# Designing a minibinder against a Stappiaceae nucleotidyltransferase

The target is a predicted nucleotidyltransferase from Stappiaceae.

Target sequence: MSEQTTAYLSARVPAQLRNRFKSLAARKGAKVQELLNEIIEEYVAREDRPAVTATEAIKALRNLRPDLEAAGIAHLYLFGSVARGEARPDSDVDLAYMPSPKASLSLIDLGRLTQKIAQALGQTTEIDLVPFASLKPHVRETAEADMISVF

Starting binder: MDYEEVIRELKEFYPHLPDSDFERLKREFREYARENGLSDSALNLVRYLIENPRPSIKFLRRLERKYERMQ

Here is the predicted structure of the unmutated complex.
């Protein structure tokens, strides 16, 4: 049987914020302590993980290429902070895809692919997968300047 | 706001997806809303999509902020 060391972490917060936090915990059926520990654990895990690099992302995505192509993705691009070499541990991985002309993709399929990509990149990394055609002109202009063709 | 407005925005964002995919989504959301005592509003559909992971999370967060402001 292992013993777990515990300690106190205390901070003053605005009373109205504290009251709202307690109400939210109650609505979720959680004790305040449980919700607070969960939030702290998630924050620490996110901040302690290394930032995803463009090289690591591209390697993982190319390993997935057969699955992505079979699902109906013809081209995949990496953009945003990871592509610029500016990623932080909490940065999303921004991806844009072009569908195959004859693909039968669904919204559920795209969600499933997003989860598969996240698992390949280390589980806690959030993936933002968007259609290339749906990038706003301003965003597309900036993204095209730093966009990396994965395949 | 009515959830159909969200469907229209999704069709614009994913123009390559067939209408049958969106009709399936509408049926699933209406059932979810009924089972949970929720209205079938635009905001509730956006939150449903966020909680049941879909691609393009940044787009969905933008829609959430939009419809929160319209309340």

Every structure and outcome here is a model's prediction, not an experimental measurement.

1. Which way does H16F+P18L+P55Y+R62D shift the starting binder's affinity? Prediction: Sharply downward. Originally, the binder's loop residue His16 hydrogen-bonds to target Tyr97, and its Pro55 rests against target Leu107, Leu110 and Leu129. Binder Pro18 only grazes target Leu105, while binder Arg62 sits near the like charge of target Lys136. Reversing that charge looks sensible, but the variant cannot be placed reliably, so the cause is unresolved. The starting design remains the current lead.

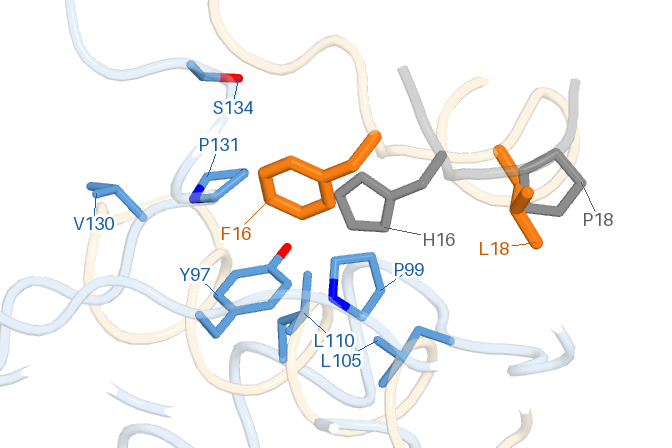
H16F and P18L overlaid on the starting pose, with old side chains gray, new ones orange, and target residues including Tyr97, Pro99 and Leu105 blue. Throughout, dashed lines are the polar contacts of just the one model drawn; the text goes by what most predictions agree on, which may be fewer bonds.

2. Would P15N+H16I+P55Y+K58H be worth keeping for binding? Prediction: No, binding likely declines steeply. Binder Pro15 only brushes the target, but binder Lys58, in helix 4, forms salt bridges with target Asp92 and Asp94. A mostly neutral histidine probably replaces it poorly, and isoleucine cannot supply binder His16's side-chain hydrogen bond. No dependable pose emerges, and no single mutation can be blamed.

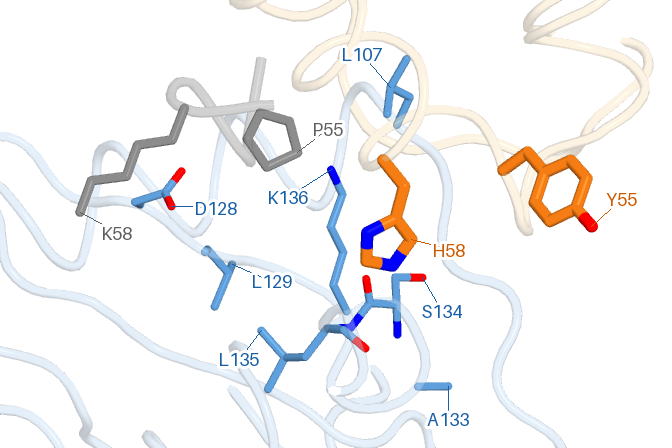
P55Y and K58H overlaid on the starting pose, with target Leu107, Asp128 and Leu129.

3. Is P18S+D21V+S56G+E68K likely to gain or lose affinity? Prediction: Likely to gain. Binder Val21, in helix 2, still packs against target Ser106 but lacks aspartate's hydrogen bond to the target's Leu107 backbone. Binder Gly56 gives up serine's hydrogen bonds with target Leu129, and binder Ser18 and Lys68 make no lasting contact. Meanwhile, binder Pro53 now meets target Leu107 and Ile108, and binder Arg54 trades its packing for a salt bridge with target Glu126. Glycine may let this loop resettle, but its effect is not isolated. All four mutations carry forward into the new lead.

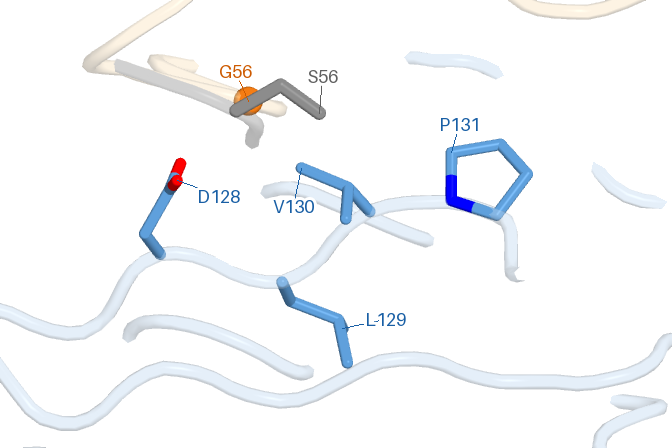
S56G beside target Asp128, Leu129, Val130 and Pro131.

4. Might H16M+G56N+K58H+R61Y bind more poorly than the current lead? Prediction: Yes, much poorer binding is expected. The binder gives up His16's polar ring, Gly56's flexibility and the positive charges of Lys58 and Arg61, the latter paired with target Glu126. Losing charge opposite an acidic patch is a plausible cost, though there is no trustworthy pose to check.

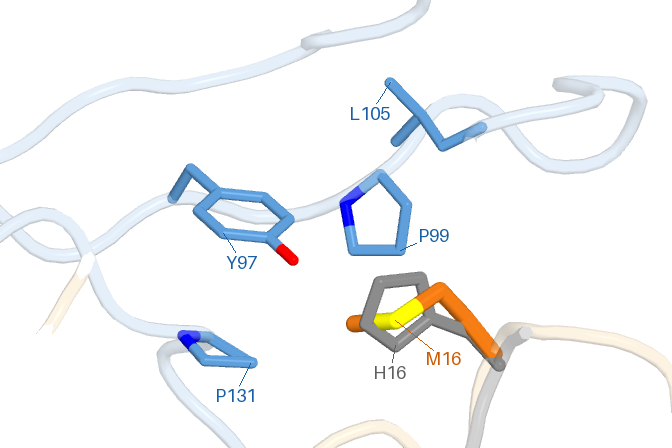
H16M overlaid on the lead's pose, near target Tyr97, Pro99 and Pro131.

5. In which direction does E9D+V21D+E31R+P53I move affinity? Prediction: Neither; affinity is likely unchanged. In binder helix 3, Ile53 touches target Ile108, where proline also reached target Leu107. Binder Asp21 lies against target Ser106 as valine did, and binder positions 9 and 31 stay off the interface. The current lead stands.

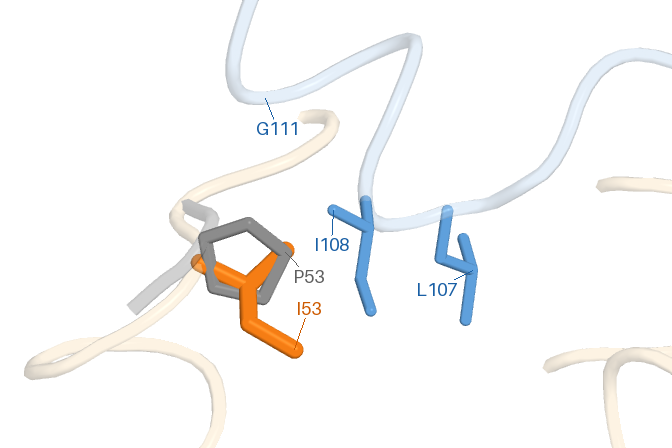
P53I beside target Leu107, Ile108 and Gly111.

6. If F13Y were adopted, would it help binding? Prediction: Not especially; modelled binding barely changes. Either ring, in binder helix 1, covers target Val130, Pro131 and Ser134. Backbone hydrogen bonds to target Ser134 and Leu129 return, but the binder loses Pro53's packing and Arg54's salt bridge. These shifts may cancel, and the lead keeps phenylalanine.

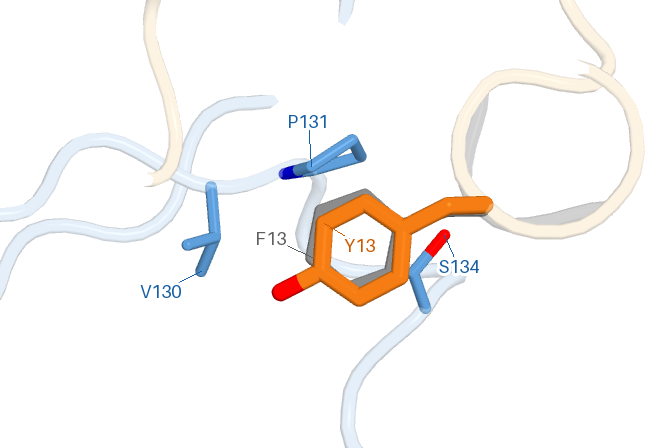
F13Y with target Val130, Pro131 and Ser134.

7. Should Y14F+H16G+P53N+P55F gain or lose affinity? Prediction: It likely loses a great deal. Glycine erases binder His16's contacts with target Tyr97, Pro99 and Pro131. Binder Phe14 no longer reaches target Leu107, and the binder's polar Asn53 only skims the hydrophobic patch that proline covered. Binder Phe55 does meet target Leu107 and Leu110, apparently without making up the difference.

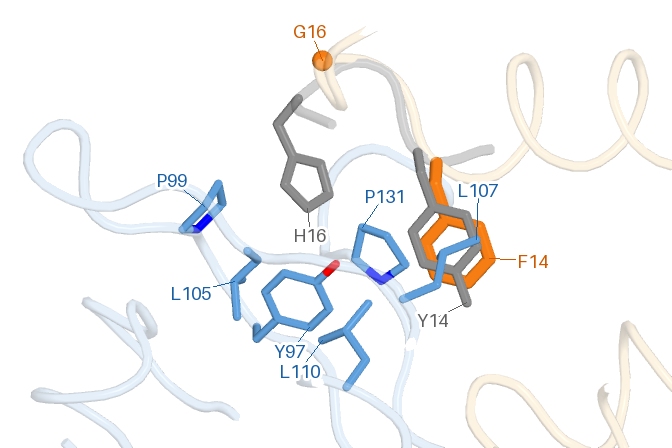
Y14F and H16G among target Tyr97, Pro99, Leu107, Leu110 and Pro131.

8. Could K58R be expected to weaken binding? Prediction: Yes, binding should be far weaker. Arginine keeps the salt bridges to target Asp92 and Asp94, but the backbone hydrogen bond to target Asp128 disappears, and binder Pro53 and Pro55 lose their hold on target Leu107. The bulkier headgroup may displace the neighboring loop, so positive charge alone seems insufficient here.

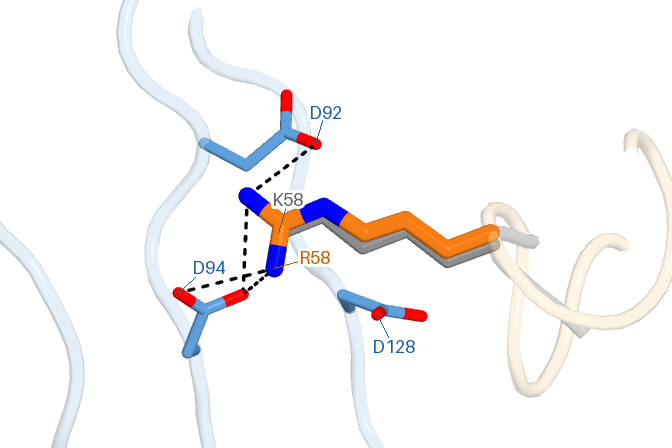
K58R with target Asp92, Asp94 and Asp128.

9. Which way does R61M push affinity? Prediction: Downward; affinity likely drops a long way. Arg61, in binder helix 4, forms a salt bridge with target Glu126, which uncharged methionine cannot do. This mutation alone leaves the binder without a well-defined placement, suggesting that the charge pair is an important anchor.

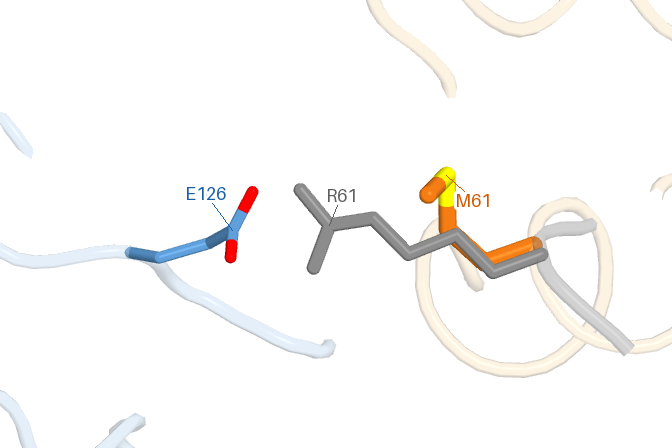
R61M overlaid on the lead's pose, beside target Glu126.

10. Would H16Y be worth adopting? Prediction: No, computed binding falls sharply. Tyrosine still packs against target Tyr97, Pro99 and Pro131, and it also reaches target Ala133, hydrogen-bonding to its backbone. However, histidine's hydrogen bond to target Tyr97 is gone. That particular bond may matter more than the extra contact a larger ring offers.

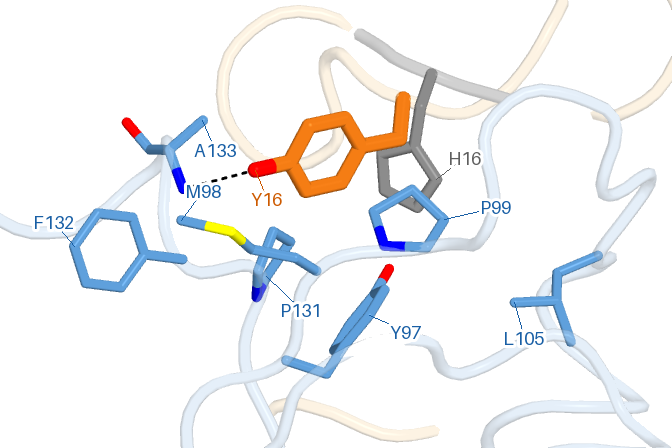
H16Y among target Tyr97, Pro99, Pro131 and Ala133.

11. Is H16D+E28F+P55S+K58R more likely to gain affinity or lose it? Prediction: Likely to lose it, by a wide margin. The binder gets a shorter side chain in place of His16 and a polar one where its Pro55 met target Leu107; its Glu28 had no stable contact. The pose is too uncertain to interpret, though K58R was already costly alone in candidate 8.

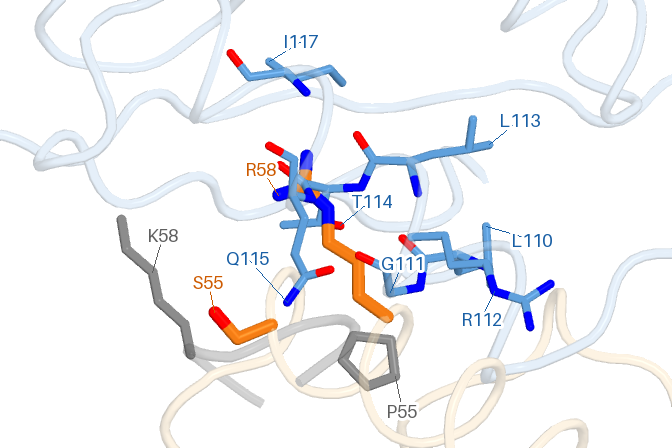
K58R and P55S overlaid on the lead's pose, with target Leu110, Gly111, Thr114 and Gln115.

12. Might Y14F+H16E+V21D+N52H bind more poorly? Prediction: No; binding should be similar. Binder Glu16 preserves histidine's packing and its hydrogen bond to target Tyr97, supporting the idea that the bond matters more than the ring. Binder Phe14 and Asp21 keep their predecessors' contacts, while binder His52 makes no steady one. Binder Pro53 moves toward target Gln115, and binder Arg54 swaps its salt bridge for packing. The current lead is retained.

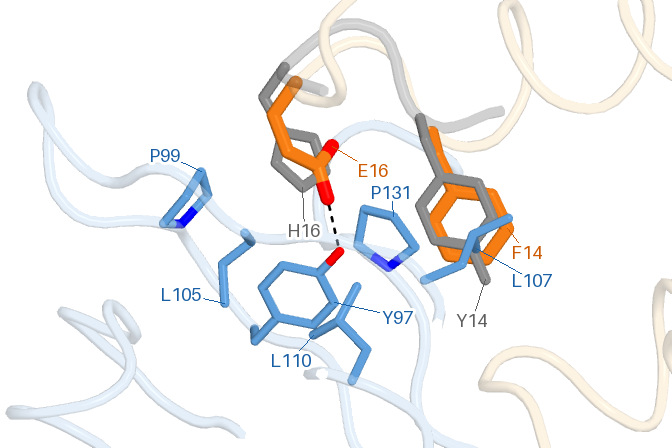
H16E and Y14F among target Tyr97, Pro99, Leu107, Leu110 and Pro131.

13. In which direction does P53L shift affinity? Prediction: Neither; affinity probably holds. Leucine suits a hydrophobic surface, but it touches only Ile108 of the target's Leu107 and Ile108 pair. Binder Val21 picks up contact with target Leu107, perhaps compensating. The mutation is not carried forward.

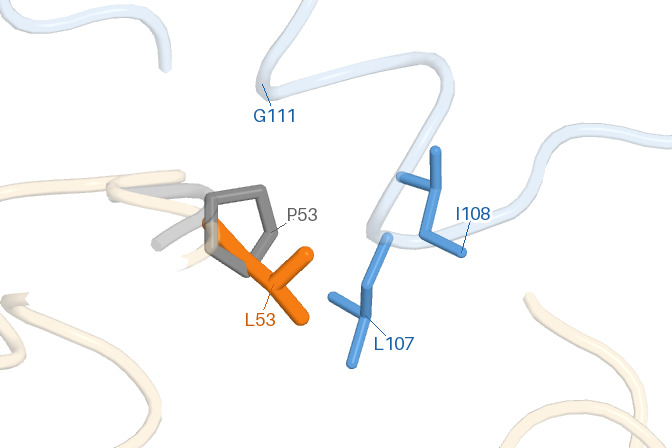
P53L beside target Leu107, Ile108 and Gly111.

14. Would L17H be worth keeping for binding? Prediction: No, binding is expected to decline severely. The binder's loop residue Leu17 lies against target Leu105 and Leu107. Histidine hydrogen-bonds to the target's Leu105 backbone but leaves its Leu107, and binder Val21 parts from target Ser106. A polar contact seems a poor trade for this hydrophobic packing.

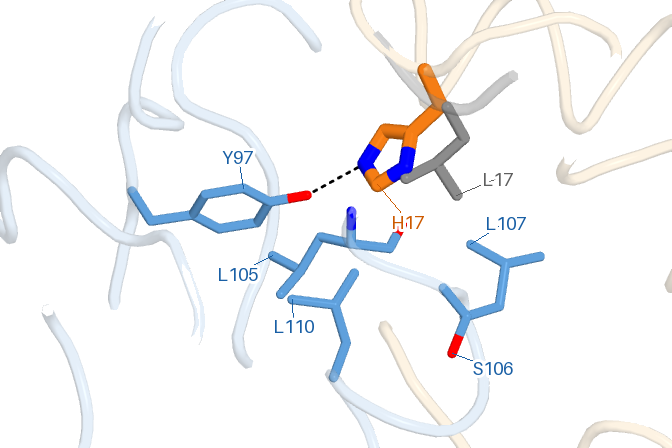
L17H with target Leu105, Ser106 and Leu107.

15. Is P53I on its own likely to gain or lose affinity? Prediction: Likely to gain. Isoleucine retains proline's contacts with both target Leu107 and Ile108, and binder Val21 now reaches target Leu107 too. Branching close to the backbone may fit this patch better than leucine's shape does. Candidate 5 included the same mutation without a net benefit, so its companions, possibly V21D, may have offset it. This candidate becomes the current lead.

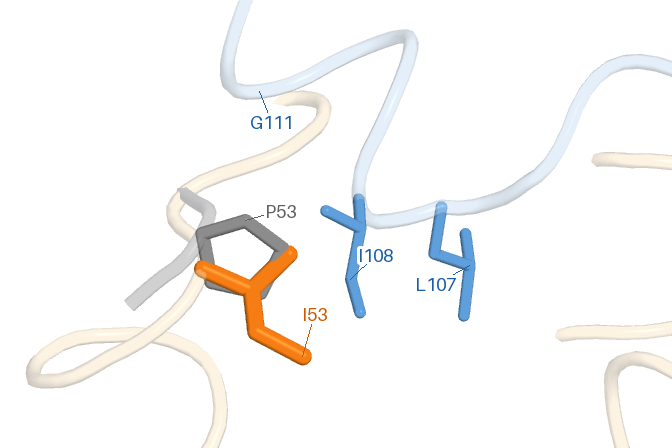
P53I with target Leu107, Ile108 and Gly111.

16. Might H16G bind more poorly than the current lead? Prediction: Yes, poorer binding is expected. Without a side chain, binder position 16 loses both its hydrogen bond to target Tyr97 and its packing against target Tyr97, Pro99 and Pro131. This suggests that H16G also contributed to the decline in candidate 7. Histidine stays.

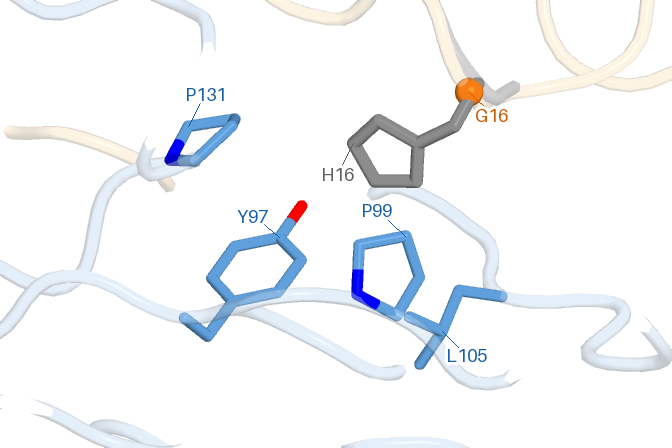
H16G near target Tyr97, Pro99, Leu105 and Pro131.

The best design overall is candidate 15, which carries P18S+D21V+P53I+S56G+E68K. Its interface is confidently modelled, and it is predicted to bind far better than the starting design.

Final binder: MDYEEVIRELKEFYPHLSDSVFERLKREFREYARENGLSDSALNLVRYLIENIRPGIKFLRRLERKYKRMQ

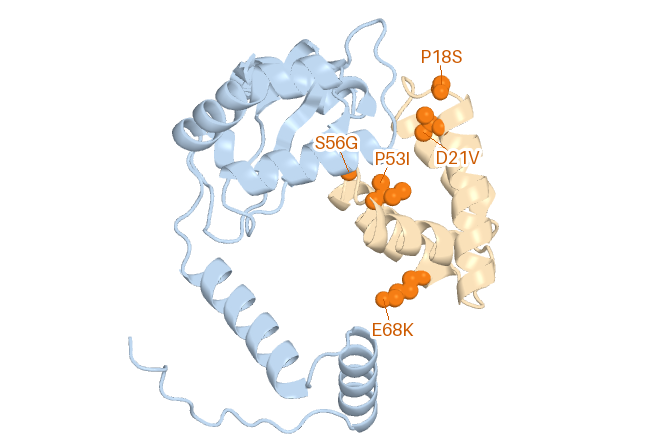
The final complex, with the target pale blue, the binder pale orange, and side chains that differ from the start as orange spheres.

What does this target want from a binder? The predictions favor hydrophobic cover around target Leu105, Leu107, Ile108 and Leu110, supplied by binder Tyr14, Leu17, Val21, Ile53 and Pro55. At binder position 53, isoleucine fares better than proline or leucine. Binder positions 13 and 14 present aromatic rings to target Pro131, and either phenylalanine or tyrosine appears tolerable.

They also favor a side chain at binder position 16 that both packs and hydrogen-bonds to target Tyr97: histidine, or perhaps glutamate, which appears only alongside other mutations. The acidic patch calls for binder Lys58 opposite target Asp92 and Asp94, and binder Arg61 opposite target Glu126. Binder Arg54's salt bridge looks more dispensable.

In the binder, the predictions argue against glycine or tyrosine at 16, histidine at 17, removing the charge at 61, and even the seemingly conservative swap to arginine at 58.